Minibinder design against hydrogenase maturation factor HypA

Target, HypA from unclassified Candidatus Margulisiibacteriota: MLINESTVMHEMSIAQNIMDLCLEEGKKAKAEKIIKINIRIGRLTGIVSDSLTFCFDIMKEGTIADNAEMMIITNPVRLRCKKCETEYVVDDLPWMCANCDSLRYSIISGNEFYIESIELE

Starting minibinder, 65 residues: QRYADAEARVRRSDDGLSYHLEVRDPEDGRRYRFWFYPRPGLEHSLERDDLPPVVRAVVRAVLAQ

Predicted starting complex, target first:
Amino acid sequence: MLINESTVMHEMSIAQNIMDLCLEEGKKAKAEKIIKINIRIGRLTGIVSDSLTFCFDIMKEGTIADNAEMMIITNPVRLRCKKCETEYVVDDLPWMCANCDSLRYSIISGNEFYIESIELE
Amino acid sequence: QRYADAEARVRRSDDGLSYHLEVRDPEDGRRYRFWFYPRPGLEHSLERDDLPPVVRAVVRAVLAQ
């Protein structure tokens, strides 16, 4: 579907970056195979996990990551109340302080994306 | 019960942000090799029954610094 072409290109670029890092670290370690890749993705990044996995599965063929399992863990949105300093995790809107019901907050986490670990053979 | 006997080496990568860990279990000779970025939650991701306990011990030590 042509209207989603830009979204697929985004996840393809991300998957390529993951692949590049995994292969580089494998080369440095003189690894024969990449076994498992743990990825942390914040809920606010907008990254579609299924699309990312699909792109990675295509790119891994013919590399030392050919049989690698990519595990994606979604990190929740954590906030700090600007009124009472309480830290709290949120799910759906509206985001309200768990202690004082304030709607004023700063974001502690939820925008992150990183490779947490690579298991090598 | 043999986690104290496992040979483990950890070193910091050239970028100063990541680590390499290698563990050898002397009983069966299995090698476990990881690259990791030490952020909170990592030790939970490595709570696997198929890994020597020293893996989590090293991760905890790195996270505590």
């Amino acid at each position: 579907m042509l209207i989603n072409e830009s979204t697929v290109m985004h996840e393809m670029s991300i998957a390529q970056n993951i692949m590049d890092l995994c292969l580089e670290e494998g080369k440095k370690a003189k690894a024969e195979k990449i076994i498992k890749i743990n990825i942390r993705i914040g809920r606010l990044t907008g990254i579609v996990s299924d699309s990312l996995t699909f792109c990675f599965d295509i790119m891994k063929e013919g590399t030392i990551a050919d049989n690698a399992e990519m595990m994606i863990i979604t990190n929740p949105v954590r906030l700090r109340c600007k009124k009472c300093e309480t830290e709290y995790v949120v799910d759906d809107l509206p985001w309200m302080c768990a202690n004082c019901d304030s709607l004023r907050y700063s974001i502690i986490s939820g925008n992150e994306f990183y490779i947490e670990s690579i298991e090598l053979e | 019960q043999r986690y104290a006997d496992a040979e483990a080496r950890v070193r910091r990568s050239d970028d100063g942000l990541s680590y390499h860990l290698e563990v050898r279990d002397p009983e069966d000779g299995r090698r476990y090799r990881f690259w990791f970025y030490p952020r909170p939650g990592l030790e939970h991701s490595l709570e696997r029954d198929d890994l020597p306990p020293v893996v989590r011990a090293v991760v905890r030590a790195v996270l505590a610094q």

The site comprises a target strand running from Tyr114 to Glu121, a helix bearing Leu21, Glu25 and Ala29, the loop residues Lys30 and Ala31, and further strands bearing Lys36, Asn38, Ile39, Arg40, Met71 and Ile73. The starting binder pairs its fourth strand (including Arg33 to Phe36) with the first of these strands, and its first helix lies by the target's Arg40 and Glu116. All structures here, and all gains and losses in binding, are computed estimates rather than measurements.

Each round mutates the baseline, the best design so far, which is initially the starting binder.

Round 1. For R33I with L42N, the predicted effect on binding is strongly unfavorable. The binder's Arg33 hydrogen-bonds to the backbone of the target's Ala29 and pairs backbone to backbone with Leu120. Ile33 pairs with Ile118 instead, while Arg31 takes over both old bonds, suggesting that the strand slips by two residues. Trp35 loses its bonds to the target's Glu25 and Ile118, and in the binder's helix Asn42 gives up leucine's packing against Glu116.

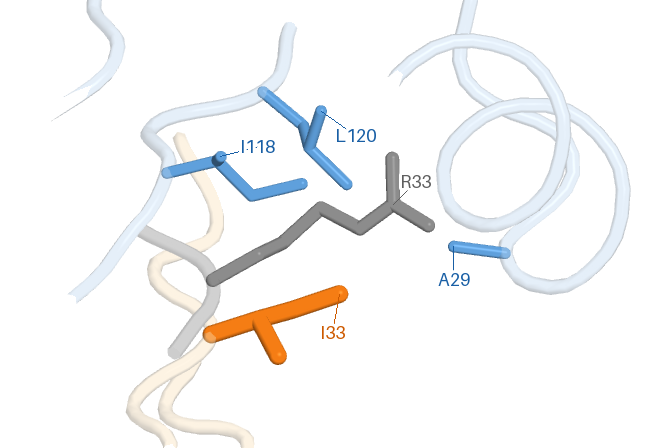
R33I near the target's Ala29, Ile118 and Leu120, with the old binder laid onto the new pose, the old side chain gray, the new one orange and target residues blue. Each close-up shows one of several predicted models, with close polar atoms joined by dashes; the discussion ignores those that don't recur across predictions.

Round 2. Carrying W35R and G41S, the binder is predicted to bind much worse than the baseline. No reliable pose emerges. Trp35 normally rests against the target's Leu21, Glu25, Ile115, Ser117 and Ile118 and hydrogen-bonds to Glu25. Arginine could complement that glutamate but is probably a poor cover for the hydrophobic residues. Ser41 may also disturb the backbone bond from Gly41 to the target's Arg40.

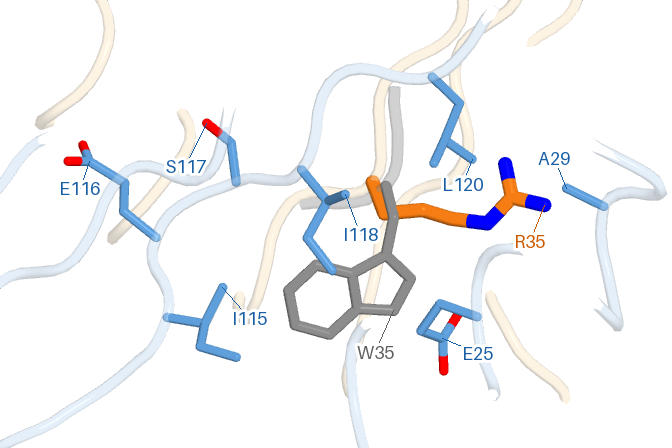
W35R among the target's Glu25, Ile115, Ser117 and Ile118.

Round 3. S45H with R48Q: a far worse binder by prediction. The variant cannot be placed with confidence. In the baseline, Ser45 in the binder's helix hydrogen-bonds to the target's Arg40 and Glu116, and Arg48 in the following loop forms a salt bridge with Glu119. Histidine may be too bulky here, and glutamine gives up the bridge, although it removes a positive charge near the target's Lys36.

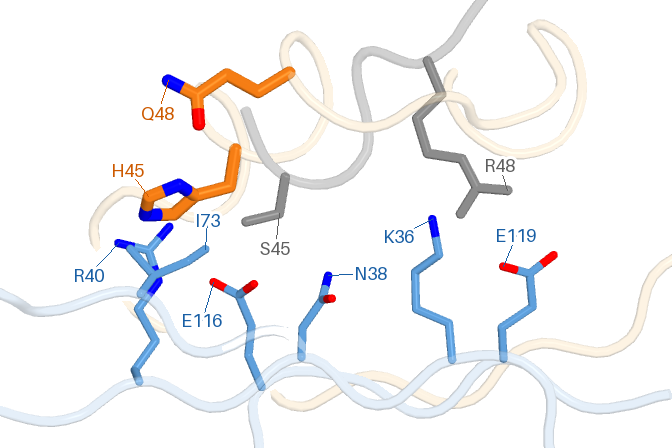
S45H and R48Q laid onto the earlier pose, near the target's Lys36, Arg40, Glu116 and Glu119.

Round 4. Against the target, the R33I/F36H form is expected to perform worse than the baseline. The pose changes, and Ile33 again pairs with the target's Ile118 and lacks the bond to Ala29. His36 does not keep phenylalanine's packing against Ser117. The same mispairing in both Ile33 variants hints that arginine helps set the strand's register.

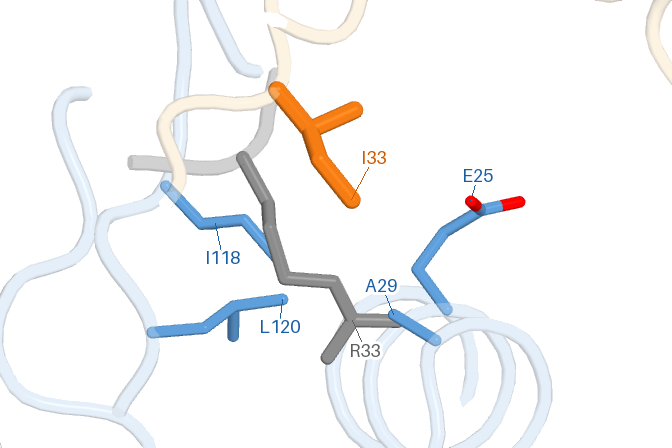
R33I with the old binder laid onto the new pose, near the target's Glu25, Ala29, Ile118 and Leu120.

Round 5. The computed effect of R33L with F34K on binding is very unfavorable. The model settles on no dependable pose. Leucine has no side-chain donor for the target's Ala29 backbone. Lysine might seem a natural partner for the target's Glu119, but it removes the ring that Phe34 lays against that residue. Either loss could be responsible.

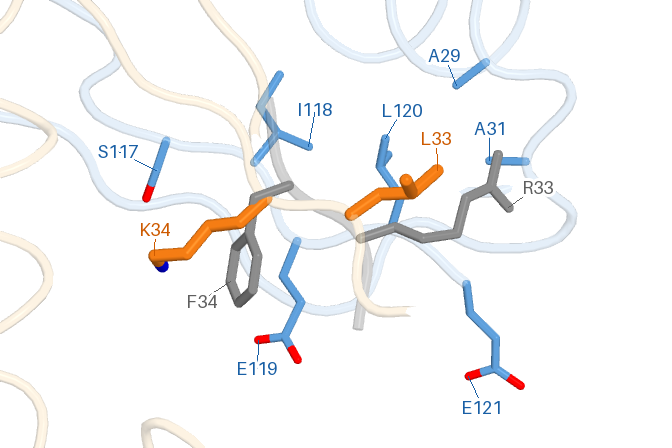
R33L and F34K laid onto the earlier pose, near the target's Ala29, Glu119 and Leu120.

Round 6. With F36L and R39A, the binder is modelled as binding far worse than the baseline. Phe36 had packed against the target's Ser117, and Arg39, in the binder's helix, against Tyr114. The variant sits differently, with neither smaller side chain in lasting contact, so the lost packing may matter.

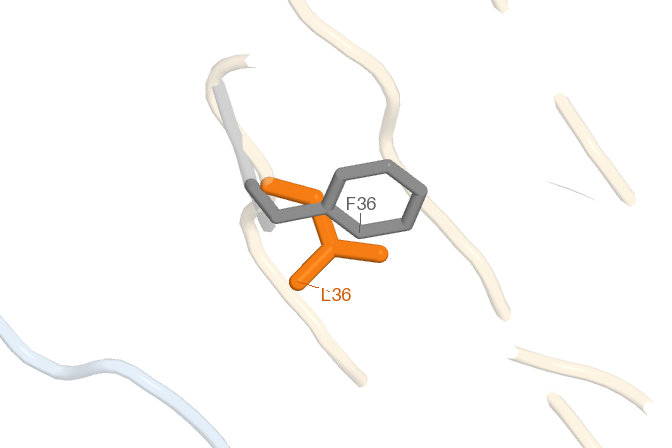
F36L with the old binder laid onto the new pose and no target residue close enough to be drawn.

Round 7. F34L with S45L: a much worse predicted binder. Its placement is uncertain. Leu34 replaces the flat ring against the target's Glu119 with a branched chain. Leu45 puts a nonpolar group where a hydroxyl had bonded to the target's Arg40 and Glu116, plausibly a poor match for two charged residues.

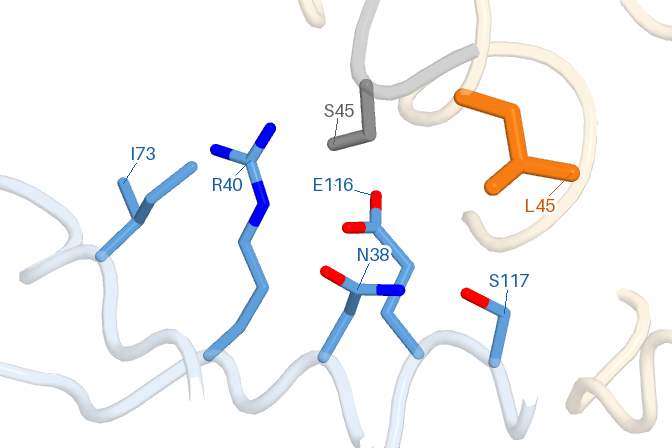
S45L near the target's Asn38, Arg40, Ile73 and Glu116.

Round 8. The R33H/R48Q form is predicted to fall far short of the baseline. Again there is no trustworthy pose. Histidine may be too short to reach the target's Ala29 backbone as Arg33 does, and Gln48 cannot form the salt bridge to Glu119. Both changes also reduce positive charge beside an acidic target strand.

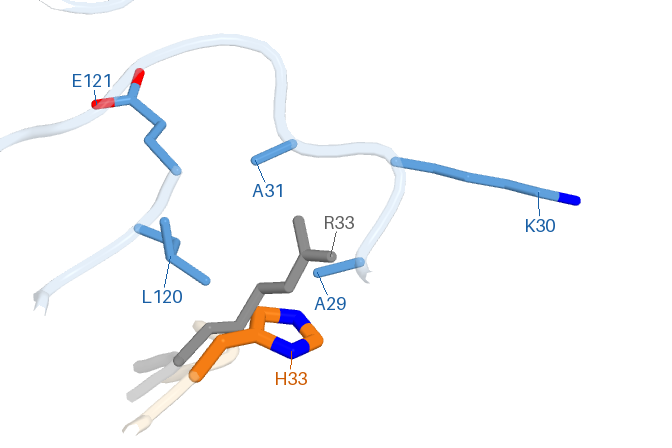
R33H laid onto the earlier pose, near the target's Ala29, Lys30 and Leu120.

Round 9. For F34H with R39K, the estimated effect on binding is sharply unfavorable. No clear binding mode is found. Histidine keeps a ring, though a smaller and more polar one, at the position facing the target's Glu119. Lysine keeps the charge but loses the flat guanidinium of the residue lying against Tyr114. The old contacts do not explain so large a drop from such modest changes.

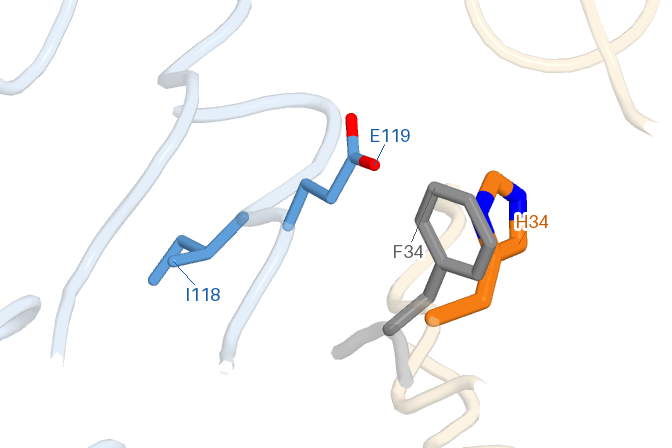
F34H laid onto the earlier pose, near the target's Ile118 and Glu119.

Round 10. Carrying Y37V and R39A, the binder is expected to bind much worse than the baseline. The model cannot dock it reliably. Tyr37, in the loop just after the binder's strand, and Arg39 both pack against the target's Tyr114, and Tyr37 also pairs its backbone with Glu116. Shortening both probably removes that packing with nothing in exchange.

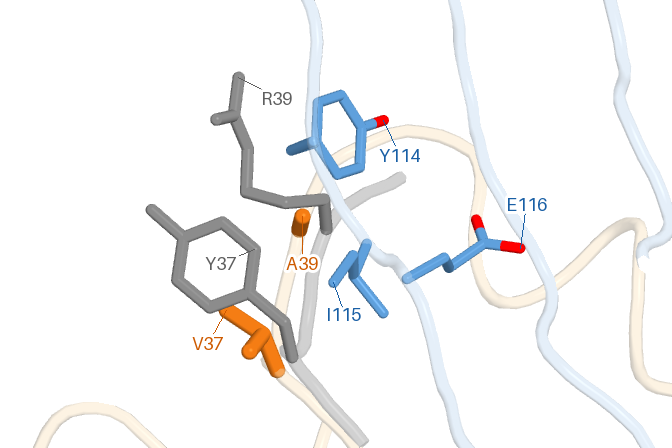
Y37V and R39A near the target's Tyr114, Ile115 and Glu116.

Round 11. Y37S with P38S: a better binder in the prediction. Ser37 gives up the packing on the target's Tyr114, but keeps the backbone pairing with Glu116 and adds a hydrogen bond to the Ile115 backbone, which valine's side chain could not make. Position 38 has no lasting contact before or after, though removing proline may loosen the loop.

The pose shifts. The binder's His44 now hydrogen-bonds to the target's Tyr114 and, through backbone, to Arg40, while Glu47 forms a salt bridge with Arg40. These apparently outweigh the lost contacts of Trp35 with Ser117, Arg39 with Tyr114 and Gly41 with Arg40. Neither mutation can be credited alone, and both enter the baseline.

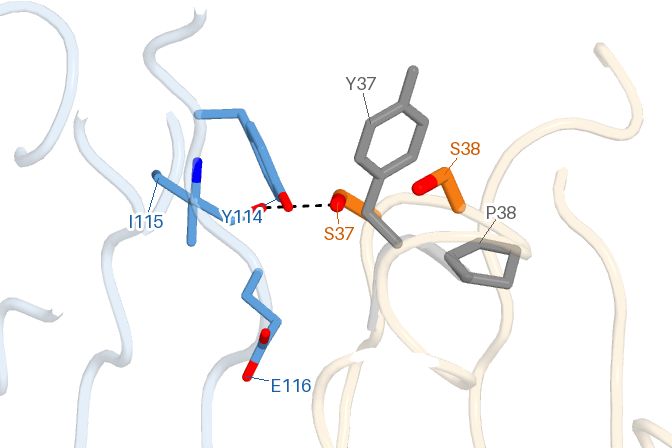
Y37S and P38S near the target's Tyr114, Ile115 and Glu116.

Round 12. Against the target, the G41N/H44D form is computed to perform far worse than the new baseline. Gly41 only grazed the target's Glu116, whereas His44 bonded to Arg40 and Tyr114. Neither replacement holds a contact, even though aspartate could in principle pair with Arg40. The binder shifts, its Arg30 reaching the target's Glu119 while Arg33 loses its bonds to Ala29 and Leu120.

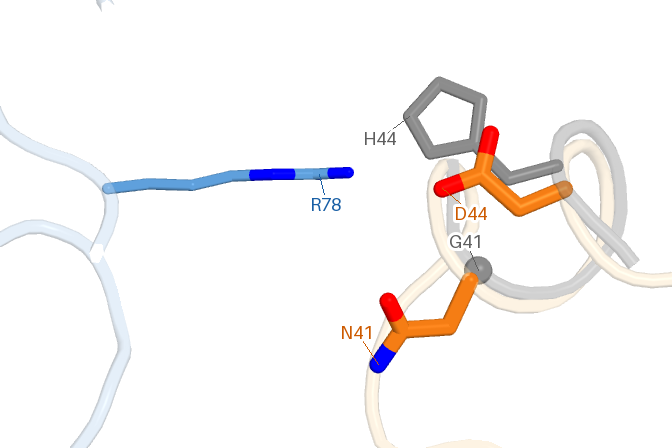
H44D and G41N with the old binder laid onto the new pose, near the target's Arg78.

Round 13. The predicted effect of F36Y with S45G on binding is strongly unfavorable. Tyr36 loses phenylalanine's contact with the target's Ser117, while Gly45, like the serine, merely brushes Glu116. The pose shifts, and the binder's Arg31 replaces Arg33 at the target's Ala29. The added hydroxyl may not fit, or glycine may destabilize the helix.

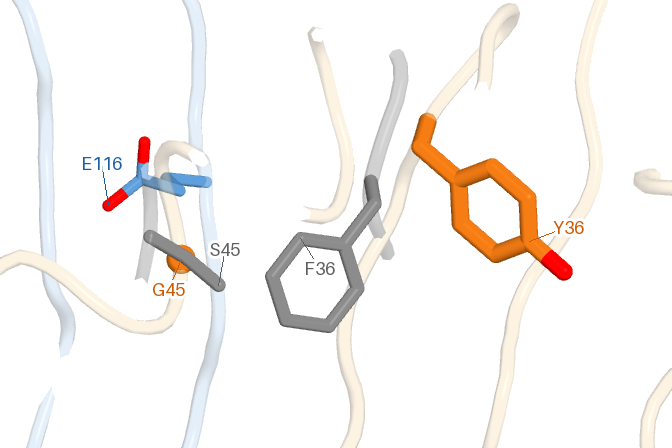
F36Y and S45G with the old binder laid onto the new pose, near the target's Glu116.

Round 14. With F36L and E47L, the binder is predicted to bind much worse than the baseline. No convincing pose remains. Leu36 again removes the ring that meets the target's Ser117, and Leu47, in the binder's helix, cannot keep the salt bridge to Arg40. Both losses may contribute.

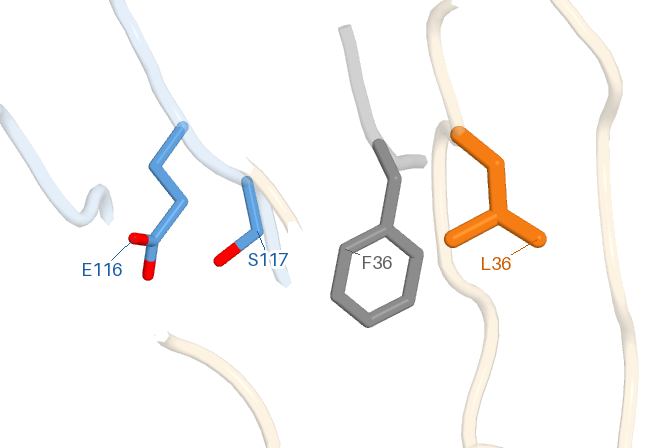
F36L laid onto the earlier pose, near the target's Glu116 and Ser117.

Round 15. F34Y with D49P: a better predicted binder. Tyr34 keeps the packing against the target's Glu119 and adds a hydrogen bond to it. Unlike lysine, leucine or histidine, it preserves the six-membered ring while offering a donor. Loop position 49 makes no steady contact either way, but proline may stiffen the loop. Nearby, the binder's Ser45 gains a backbone bond to the target's Glu116, and Arg48 bonds to the Ile39 backbone, despite approaching the like-charged Arg40. The mutations share the credit and both join the baseline.

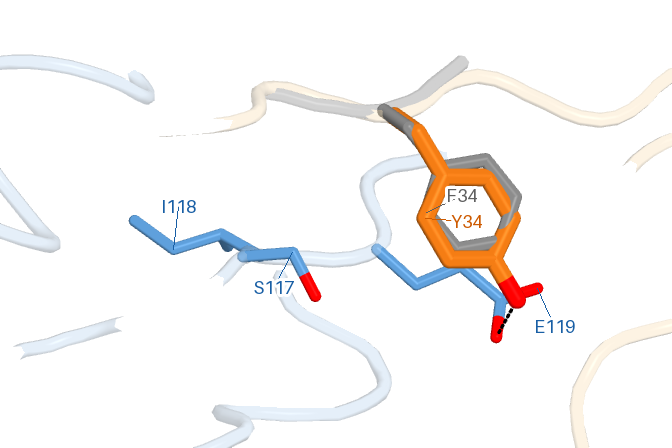
F34Y near the target's Ser117, Ile118 and Glu119.

Round 16. The W35L/R48T form is expected to perform far worse than the baseline. Leu35 keeps the backbone pairing with the target's Ile118 and still touches Glu25, but loses the Glu25 hydrogen bond and the packing on Leu21, Ile115 and Ile118. Arg48 had bonded to the target's Asn38 and the backbones of Ile39 and Met71, and formed a salt bridge with Glu116. Thr48 retains packing on Ile73 and hydrogen-bonds to Arg40 and Glu116. Both replacements seem too small to span the original contacts.

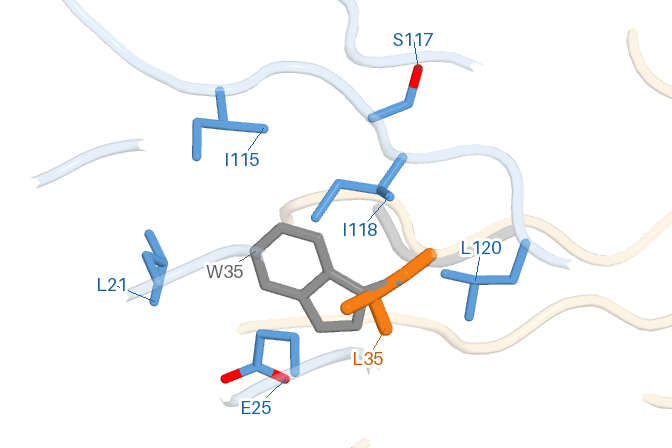
W35L among the target's Leu21, Glu25, Ile115 and Ile118.

The best design overall comes from round 15 and carries F34Y, Y37S, P38S and D49P. It is predicted to bind far better than the starting binder, with a confidently modelled interface.

Final sequence: QRYADAEARVRRSDDGLSYHLEVRDPEDGRRYRYWFSSRPGLEHSLERPDLPPVVRAVVRAVLAQ

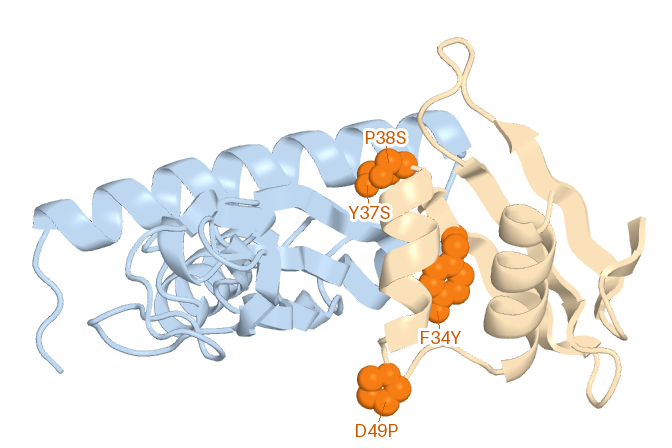
The final complex, with the target pale blue, the binder pale orange and side chains that differ from the start as orange spheres.

For this target, the predictions favor a binder strand held in register by backbone bonds from positions 33, 35 and 37 to the target's Leu120, Ile118 and Glu116. They favor Arg33 to reach the Ala29 backbone, Tyr34 to pack on and bond to Glu119, Trp35 to cover the hydrophobic patch while bonding to Glu25, Phe36 against Ser117, and a small hydroxyl at 37 for the Ile115 backbone.

Beyond the strand, the favored contacts are mostly polar: the binder's His44 with the target's Arg40 and Tyr114, Ser45 with Glu116, Glu47 with Arg40, Asp50 with Lys36, and a long Arg48 reaching Asn38, Ile39, Met71, Ile73 and Glu116. Ser38 and Pro49 may help indirectly by shaping the loops.

The predictions argue against shrinking the aromatics at 34 to 36, adding a hydroxyl at 36, replacing Arg33, His44 or Arg48, and putting bulky or nonpolar residues at 45 or 47. Because every mutation is tested with a partner, the preference at any single position remains an inference.